# Side-chain substitutions in a minibinder for a Rothia NTF2 family protein

The target is a nuclear transport factor 2 family protein from Rothia.

Target sequence: MTPDQKLATRFEELIGYIGENNQHLIIEFLTGDFQLTLPNGAVKTAQEWIDDLDEDLFDLDEATLEDIATTAAEETGSATAQVQLVGTAYEQDVTGPHRFEATFTWTFSDWFIKSLKIIRV

Starting binder: SENETEEERRRRDQKRADKFLFNMKAKLFDAASRVASASEEELLALRAEMEGVLRELEERSPEPGFDEHLQRVVRRLQAHAREVLEMIARAL

Predicted starting complex, target first:
């Protein structure tokens, strides 16, 4: 599997784990300086997001991938996906279509996510 | 707490292990990114930090919360720390 093909697979896997609220597996994908940007523009560090998942403040019932596009360079990657969400985040109903925009770094022979932006569409 | 069920304790121990491992990973990523432009003084400090990461991983991996999956993560992070140490050695 090429690094380019692996990028799409890794992003699909991450989206699946997000839909399951599986912080134990989500944390494996993150860089140390990872940042999540929420639809309202708020920014969470990796530790803040993992703690929020642990407290059920970010609490999805489902994340369904409908489209994905990736671009891989030598040490960096980017991806976008259309994702249907069902659930609640920070006491707001986030059910509906979203666009996930992500950047990745190729480190230690694997892709780790450096940023994720979740945009309500 | 004193009234914690066994399941609640197991969950808490695993979360503590996850946070520890994430902190170790963060140190590895930071060190790997800095080696190429580091001064000799910085390289020696990074070397000491990576040796500390290896020691902490070895010492903490037997603690409660490190199930079979997290034991594999520990071994992976140890391998990454050794890769960074080799990068540092080449730079010195």
């Amino acid at each position: 599997m090429t690094p380019d093909q692996k990028l799409a697979t890794r992003f699909e896997e991450l989206i699946g784990y997000i839909g399951e609220n599986n912080q134990h597996l989500i944390i494996e994908f993150l860089t140390g300086d990872f940042q999540l940007t929420l639809p309202n523009g708020a920014v969470k560090t990796a530790q803040e997001w993992i703690d929020d998942l642990d407290e059920d403040l970010f609490d999805l019932d489902e994340a369904t991938l409908e489209d994905i596009a990736t671009t891989a360079a030598e040490e960096t990657g980017s991806a976008t996906a259309q994702v249907q969400l069902v659930g609640t985040a920070y006491e707001q109903d986030v059910t509906g279509p979203h666009r996930f925009e992500a950047t990745f770094t190729w480190t230690f022979s694997d892709w780790f996510i450096k940023s994720l932006k979740i945009i309500r569409v | 707490s004193e009234n914690e069920t066994e399941e609640e304790r197991r969950r808490r121990d695993q979360k503590r292990a996850d946070k520890f491992l994430f902190n170790m990973k963060a140190k590895l990523f930071d060190a790997a990114s800095r080696v190429a432009s580091a001064s000799e003084e910085e390289l020696l400090a990074l070397r000491a930090e990576m040796e500390g990461v290896l020691r902490e991983l070895e010492e903490r991996s037997p603690e409660p919360g490190f199930d079979e999956h997290l034991q594999r993560v520990v071994r992976r992070l140890q391998a990454h720390a050794r890769e960074v140490l080799e990068m540092i050695a080449r730079a010195l």

All structures and outcomes here are computed predictions, not measurements.

## Round 1: K25Q

Problem: In the starting design, our first baseline, Lys25 on helix 1 hydrogen-bonds to the target backbone at Ile27, Glu28 and Leu30. Does K25Q compromise binding?

Solution: No, predicted binding is intact. Gln25 keeps the bonds to Ile27 and Leu30, suggesting that a neutral donor can serve here. The baseline stays.

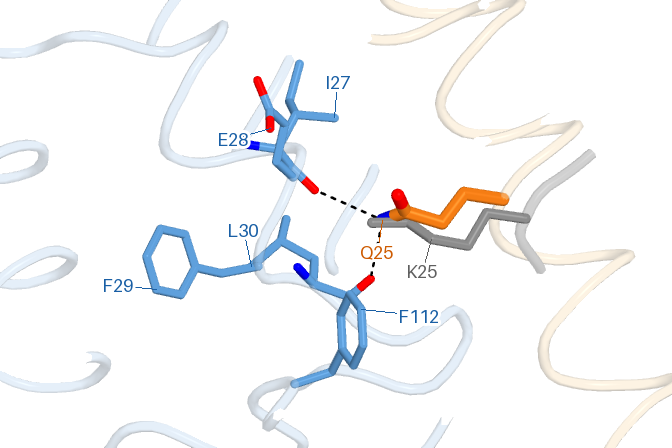
K25Q, with the old side chain in gray, the new in orange, and target residues including Ile27, Glu28 and Leu30 in blue. In every panel, a dashed line is a polar contact in that particular model; the description keeps to bonds found in a majority of the models.

## Round 2: K15Y/K25R

Problem: On binder helix 1, Lys15 forms a salt bridge with target Asp54, while Lys25 bonds to the target backbone. How does K15Y/K25R affect affinity?

Solution: Predicted affinity increases, and this becomes the baseline. Tyr15 lies against target Ile50, Asp51 and Asp54, hydrogen-bonding to Asp51, while Arg25 rests on target Glu28 and Phe112. Broader packing may explain the pair's gain.

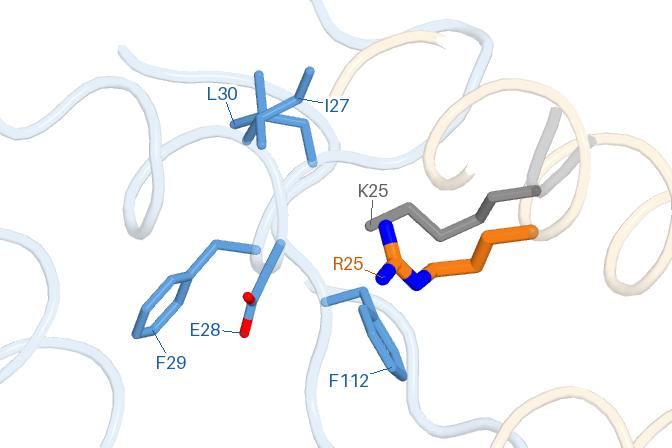
K25R beside target Glu28 and Phe112.

## Round 3: A32L/H80S

Problem: Binder Ala32 on helix 1 grazes the target's loop residue Phe108, and His80 on helix 3 leans against it. What does A32L/H80S do to affinity?

Solution: Nothing meaningful; modelled affinity holds steady. Both new residues touch Phe108, so the larger leucine may offset the smaller serine. Neither is kept.

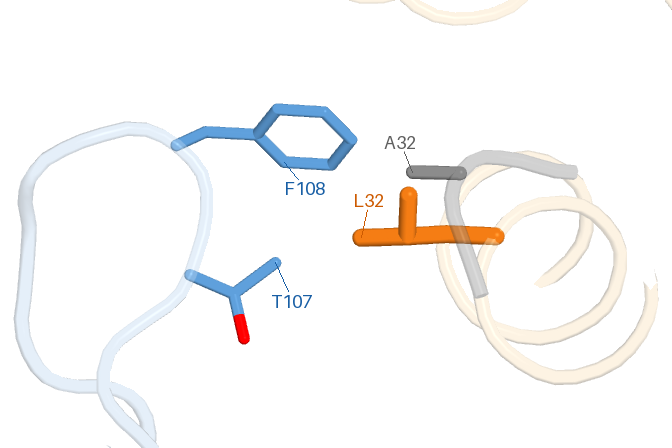
A32L near target Thr107 and Phe108.

## Round 4: Y15K

Problem: Binder Tyr15 contacts target Ile50, Asp51 and Asp54. Can I order Y15K without worrying about losing binding?

Solution: Yes, binding is expected to hold steady. Lys15 regains its salt bridge to Asp54, apparently a fair trade for the ring, which hints that Arg25 mattered more in round 2. The baseline keeps Tyr15.

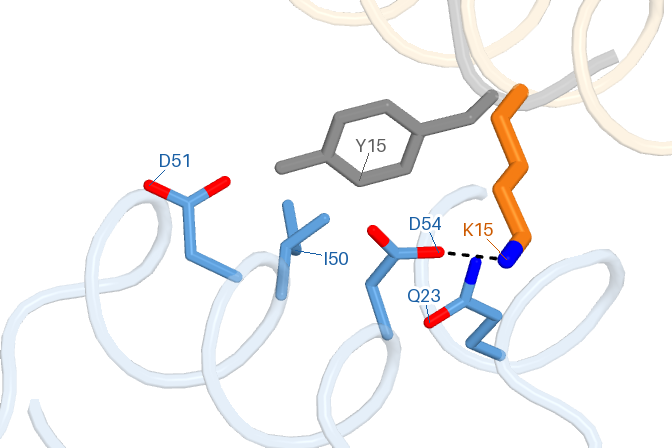
Y15K with target Ile50, Asp51 and Asp54.

## Round 5: Q14H

Problem: Gln14 on binder helix 1 sits against target His24. Would Q14H outcompete the baseline?

Solution: Plausibly not; the predictions look evenly matched. His14 adds a hydrogen bond to His24, but binder His69 loses touch with that residue, perhaps cancelling the benefit. Gln14 stays.

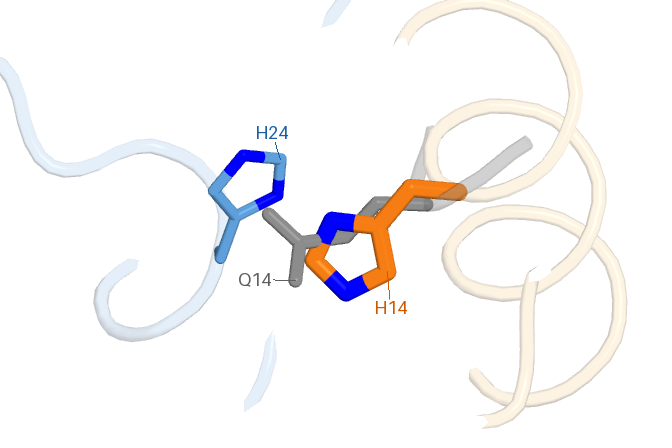
Q14H next to target His24.

## Round 6: F22M/F29V

Problem: On binder helix 1, Phe22 touches target Ile27, Leu30, Thr31, Gly32 and Ala46, while Phe29 meets target Thr31, Thr107, Phe108 and Phe112. Does F22M/F29V compromise binding?

Solution: Yes, predicted binding suffers badly, and the pair is dropped. The binder can no longer be placed reliably. Losing both rings probably leaves these patches underfilled, though the two effects cannot be separated.

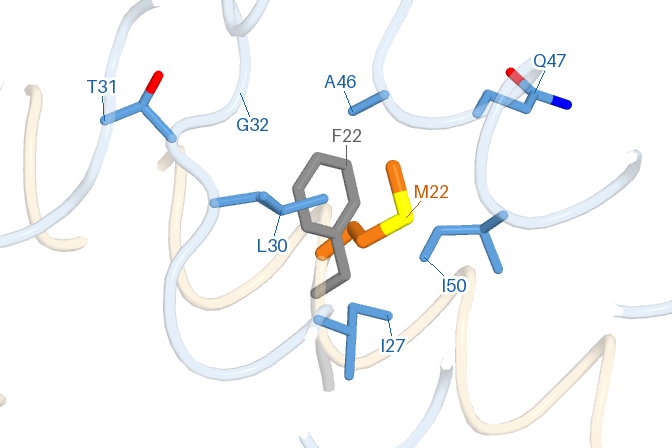
F22M among target Ile27, Leu30 and Ala46.

## Round 7: D18Y/R25Q

Problem: Asp18 on binder helix 1 hydrogen-bonds to target His24 and touches Ile27; binder Arg25 contacts target Glu28 and Phe112. What is the effect of D18Y/R25Q on affinity?

Solution: Predicted affinity decreases, so the baseline stands. Tyr18 bonds to the backbone of His24, and Gln25 to that of target Ile27 and Leu30. Binder His69 loses its packing against His24 and Glu28, possibly because the bulky tyrosine disturbs that region.

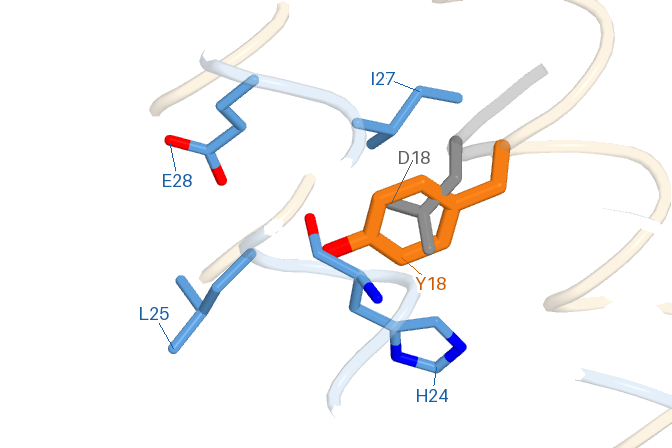
D18Y beside target His24 and Ile27.

## Round 8: R25Q/L70R

Problem: Binder Arg25 rests on target Glu28 and Phe112, and Leu70 on helix 3 touches target His24. What does R25Q/L70R do to affinity?

Solution: It raises predicted affinity, and both substitutions join the baseline. Gln25 bonds to the target backbone at Ile27 and Leu30, while Arg70 stays against His24. Arginine may suit this acidic target better than leucine, but its contribution is not isolated.

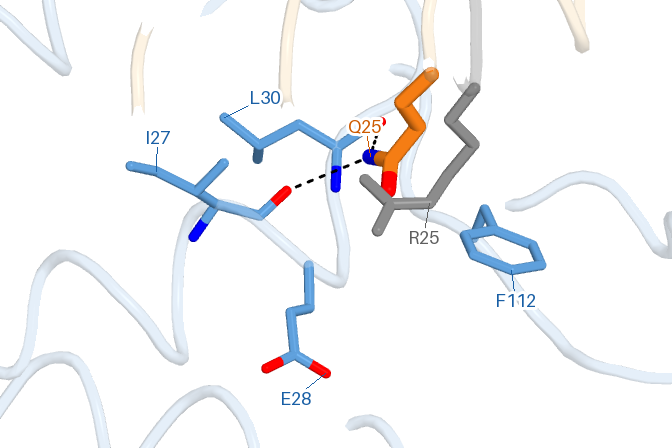
R25Q with target Ile27, Glu28, Leu30 and Phe112.

## Round 9: A26E/F29Y

Problem: Ala26 on binder helix 1 brushes target Gly32, and binder Phe29 nestles among target Thr31, Thr107, Phe108 and Phe112. Can I order A26E/F29Y without risking binding?

Solution: No, predicted binding drops sharply, with no dependable bound arrangement. Burying a charge, a hydroxyl or both could be costly here. Neither substitution is kept.

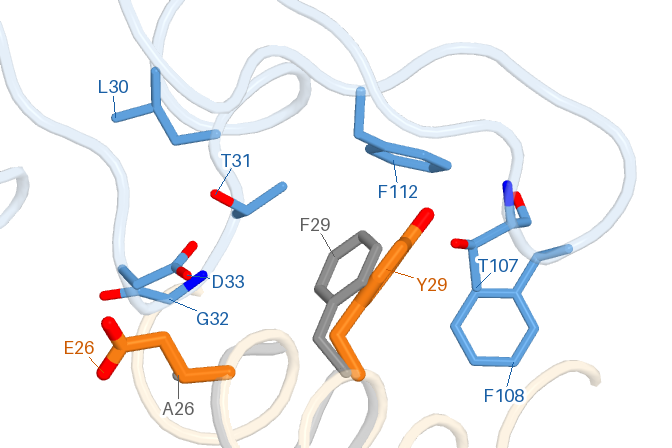
A26E/F29Y laid onto the earlier design's pose, near target Gly32, Phe108 and Phe112.

## Round 10: A26F/R70E

Problem: Binder Ala26 just reaches target Gly32, and binder Arg70 lies against target His24. Would A26F/R70E outcompete the baseline?

Solution: No, it is predicted to lose by a wide margin and is set aside. Phe26 presses on Gly32, while Glu70 hardly reaches His24. Crowding at position 26 or a negative charge facing an acidic target could each be responsible.

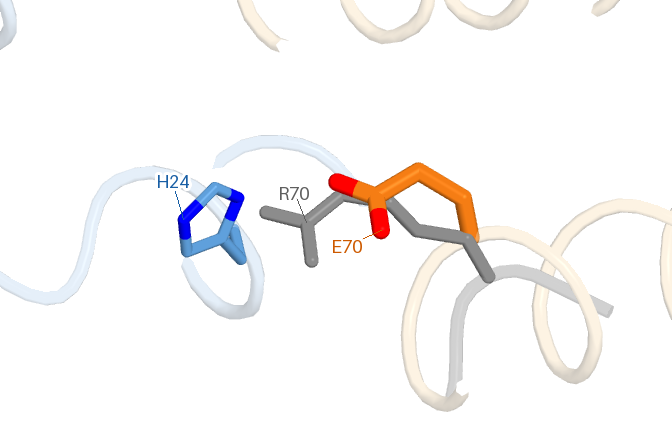
R70E near target His24.

## Round 11: H80V/E83W

Problem: On binder helix 3, His80 rests on target Phe108, which Glu83 only skims. Does H80V/E83W compromise binding?

Solution: Yes, modelled binding weakens, and the baseline stays. Both new residues touch Phe108, but binder Asn23 loses a hydrogen bond to target Gln47. Reshaping this edge may shift the binder elsewhere.

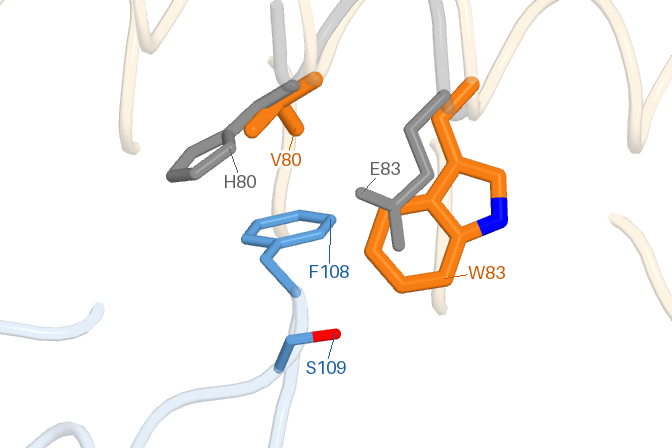
H80V/E83W beside target Phe108 and Ser109.

## Round 12: D18Y/V73L

Problem: Binder Asp18 touches target Ile27, and Val73 on helix 3 touches target Glu28. How does D18Y/V73L affect affinity?

Solution: Predicted affinity decreases steeply, and neither is kept. Tyr18 contacts target Ile27 and Ile50, and Leu73 still meets Glu28. The contacts do not explain so large a loss, though both side chains are bulkier.

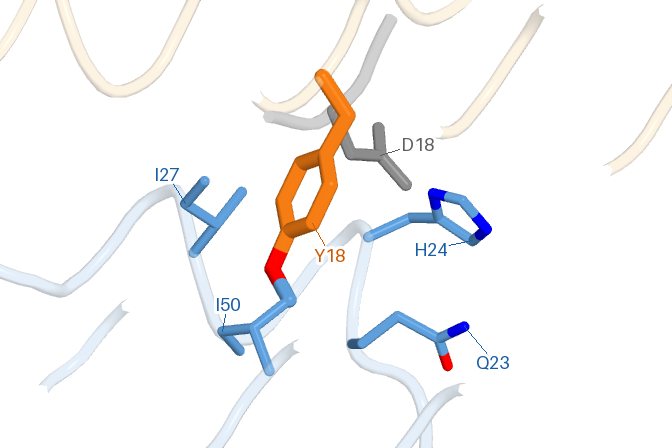
D18Y with target His24, Ile27 and Ile50.

## Round 13: F29H

Problem: Binder Phe29 occupies the patch formed by target Thr31, Thr107, Phe108 and Phe112. What does F29H do to affinity?

Solution: It greatly lowers predicted affinity, leaving no trustworthy model of the complex. Histidine's polar nitrogens probably fit poorly against the target's phenylalanines, so a ring alone seems insufficient. The baseline is unchanged.

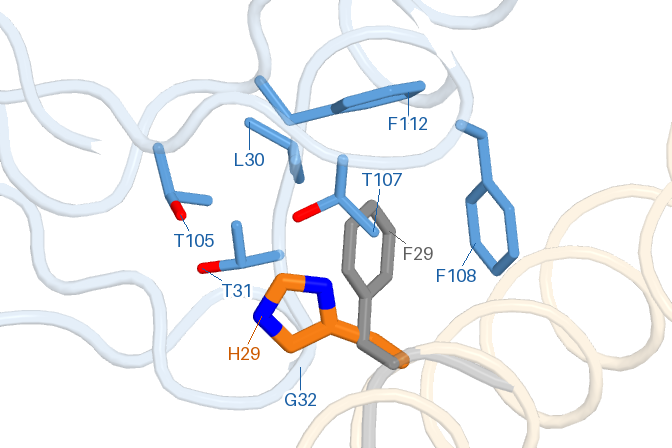
F29H overlaid on the earlier design's pose, with target Thr31, Phe108 and Phe112.

## Round 14: R11H/H80I

Problem: Arg11 on binder helix 1 forms salt bridges with target Asp54 and Asp56 and bonds to the Asp54 backbone. Binder His80 touches target Phe108. Can I order R11H/H80I without losing binding?

Solution: No, binding is expected to drop. His11 hydrogen-bonds to Asp54 but makes no salt bridge, while Ile80 still touches Phe108. The lost charge is a plausible cause, though untested alone. The baseline stands.

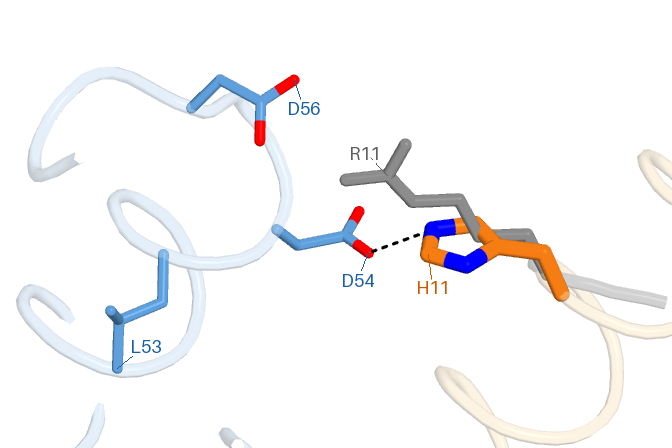
R11H near target Asp54 and Asp56.

## Round 15: D18V

Problem: Binder Asp18 sits against target Ile27. Would D18V outcompete the baseline?

Solution: No, it is predicted to lose, even though Val18 reaches target His24 and Ile50 as well as Ile27. Together with the tyrosine variants, this suggests that a small polar residue suits the space beside His24. Asp18 stays.

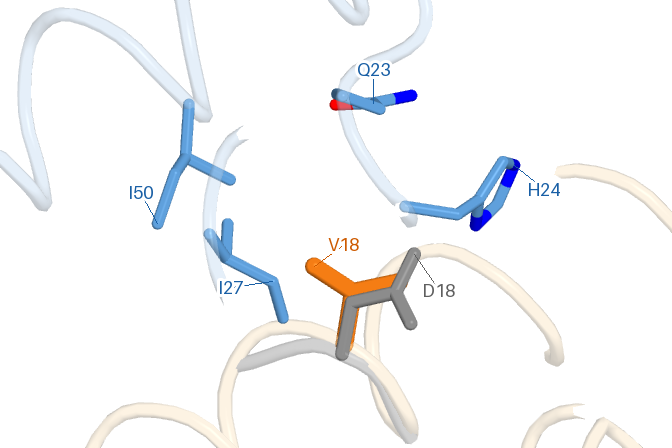
D18V among target His24, Ile27 and Ile50.

## Round 16: F22R

Problem: Binder Phe22 is surrounded by target residues including Ile27, Leu30, Ala46 and Ile50. Does F22R compromise binding?

Solution: Yes, severely in the prediction, and no clear binding mode emerges. This largely nonpolar pocket probably cannot compensate for burying arginine's charge. Phe22 remains.

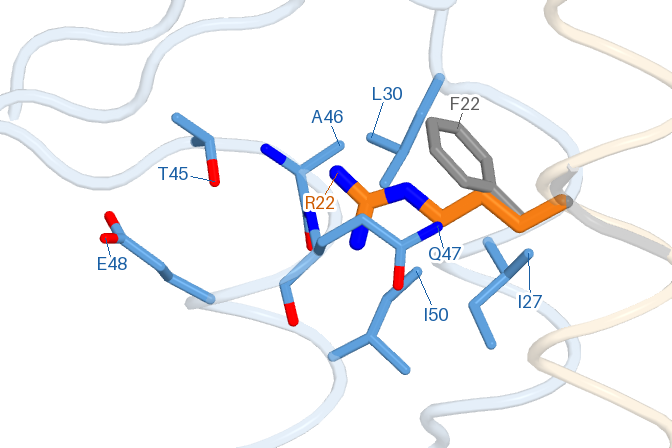
F22R placed on the earlier design's pose, with target Ile27, Ala46 and Ile50.

## Round 17: F29L

Problem: Binder Phe29 contacts target Thr31, Thr107, Phe108 and Phe112. What is the effect of F29L on affinity?

Solution: Predicted affinity increases, and Leu29 enters the baseline. It keeps the same partners, while binder Gln25 gains a backbone hydrogen bond to target Glu28 and contact with Glu28 and Phe112. Leucine, smaller but still nonpolar, may let helix 1 settle more snugly.

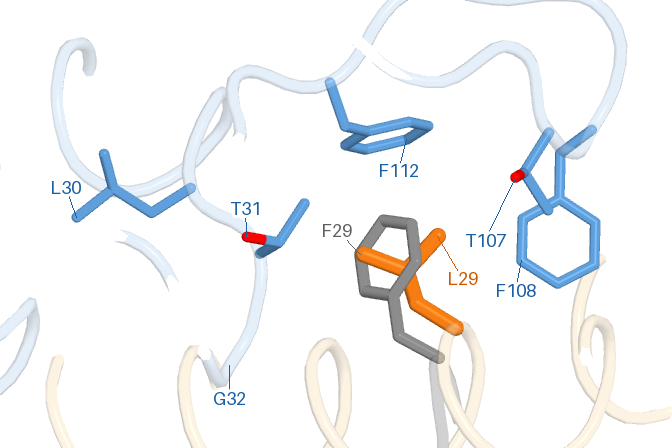
F29L among target Thr31, Thr107, Phe108 and Phe112.

## Round 18: K19T/H80F

Problem: Lys19 on binder helix 1 forms a salt bridge with target Asp51, and binder His80 touches target Phe108. What does K19T/H80F do to affinity?

Solution: Nothing discernible in the prediction. Thr19 gives up the bridge and only brushes target Gln47, while Phe80 reaches target Phe108 and Phe112. The loss and gain may cancel. Neither is kept.

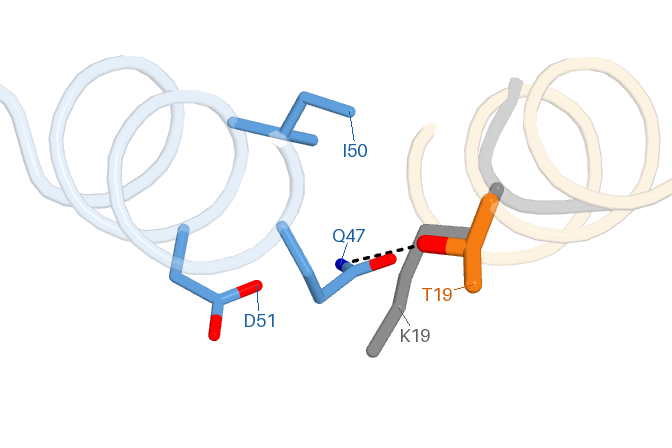
K19T near target Gln47 and Asp51.

## Round 19: K19Q/F22K

Problem: Binder Lys19 pairs with target Asp51, and binder Phe22 fills the pocket around target Ile27, Leu30, Ala46 and Ile50. Can I order K19Q/F22K without worrying about binding?

Solution: No, predicted binding falls drastically, and the binder's placement becomes uncertain. As with F22R, a charge in the nonpolar pocket is the likely trouble, although K19Q may contribute. The baseline stays.

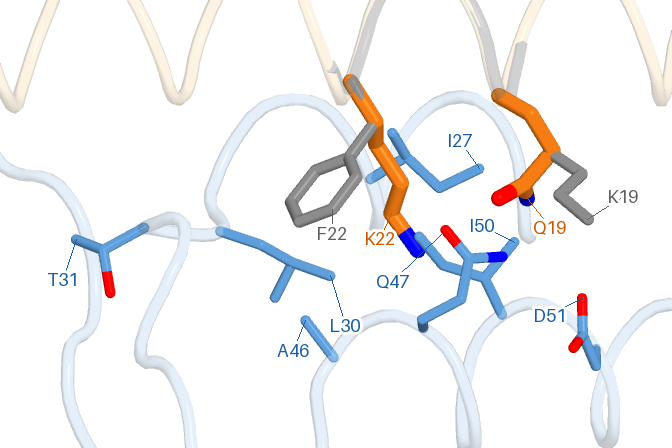
K19Q/F22K laid onto the earlier design's pose, with target Ile27, Ile50 and Asp51.

## The final design

The best design is the round 17 variant, which carries K15Y/K25Q/F29L/L70R relative to the start. It is predicted to bind far better, with a confidently modelled interface.

Final sequence: SENETEEERRRRDQYRADKFLFNMQAKLLDAASRVASASEEELLALRAEMEGVLRELEERSPEPGFDEHRQRVVRRLQAHAREVLEMIARAL

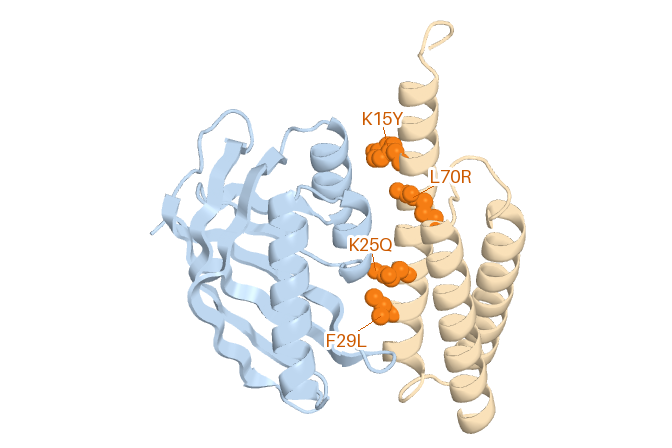
The final complex, with the target in pale blue, the binder in pale orange and side chains that differ from the start as orange spheres.

## What this target wants

The predictions favor two nonpolar anchors on binder helix 1. Phenylalanine at position 22 fills the pocket around target Ile27, Leu30, Ala46 and Ile50. At position 29, leucine fares better than phenylalanine against target Phe108 and Phe112.

Around these anchors, they favor polar binder residues: Gln25 bonding to the target backbone, Arg11 pairing with target Asp54 and Asp56, and Asp18 and Arg70 beside target His24. Binder position 15 accepts tyrosine or lysine, and position 14 glutamine or histidine.

The clearest things to avoid in the binder are a positive charge at 22, a polar ring at 29 and a hydrophobic replacement for Asp18. Larger residues at 26 or 73, an acid at 70 and the loss of Arg11 also look risky, though each appears only in paired substitutions. Variants with hydrophobic replacements at 32, 80 or 83, around target Phe108, bring no predicted gain.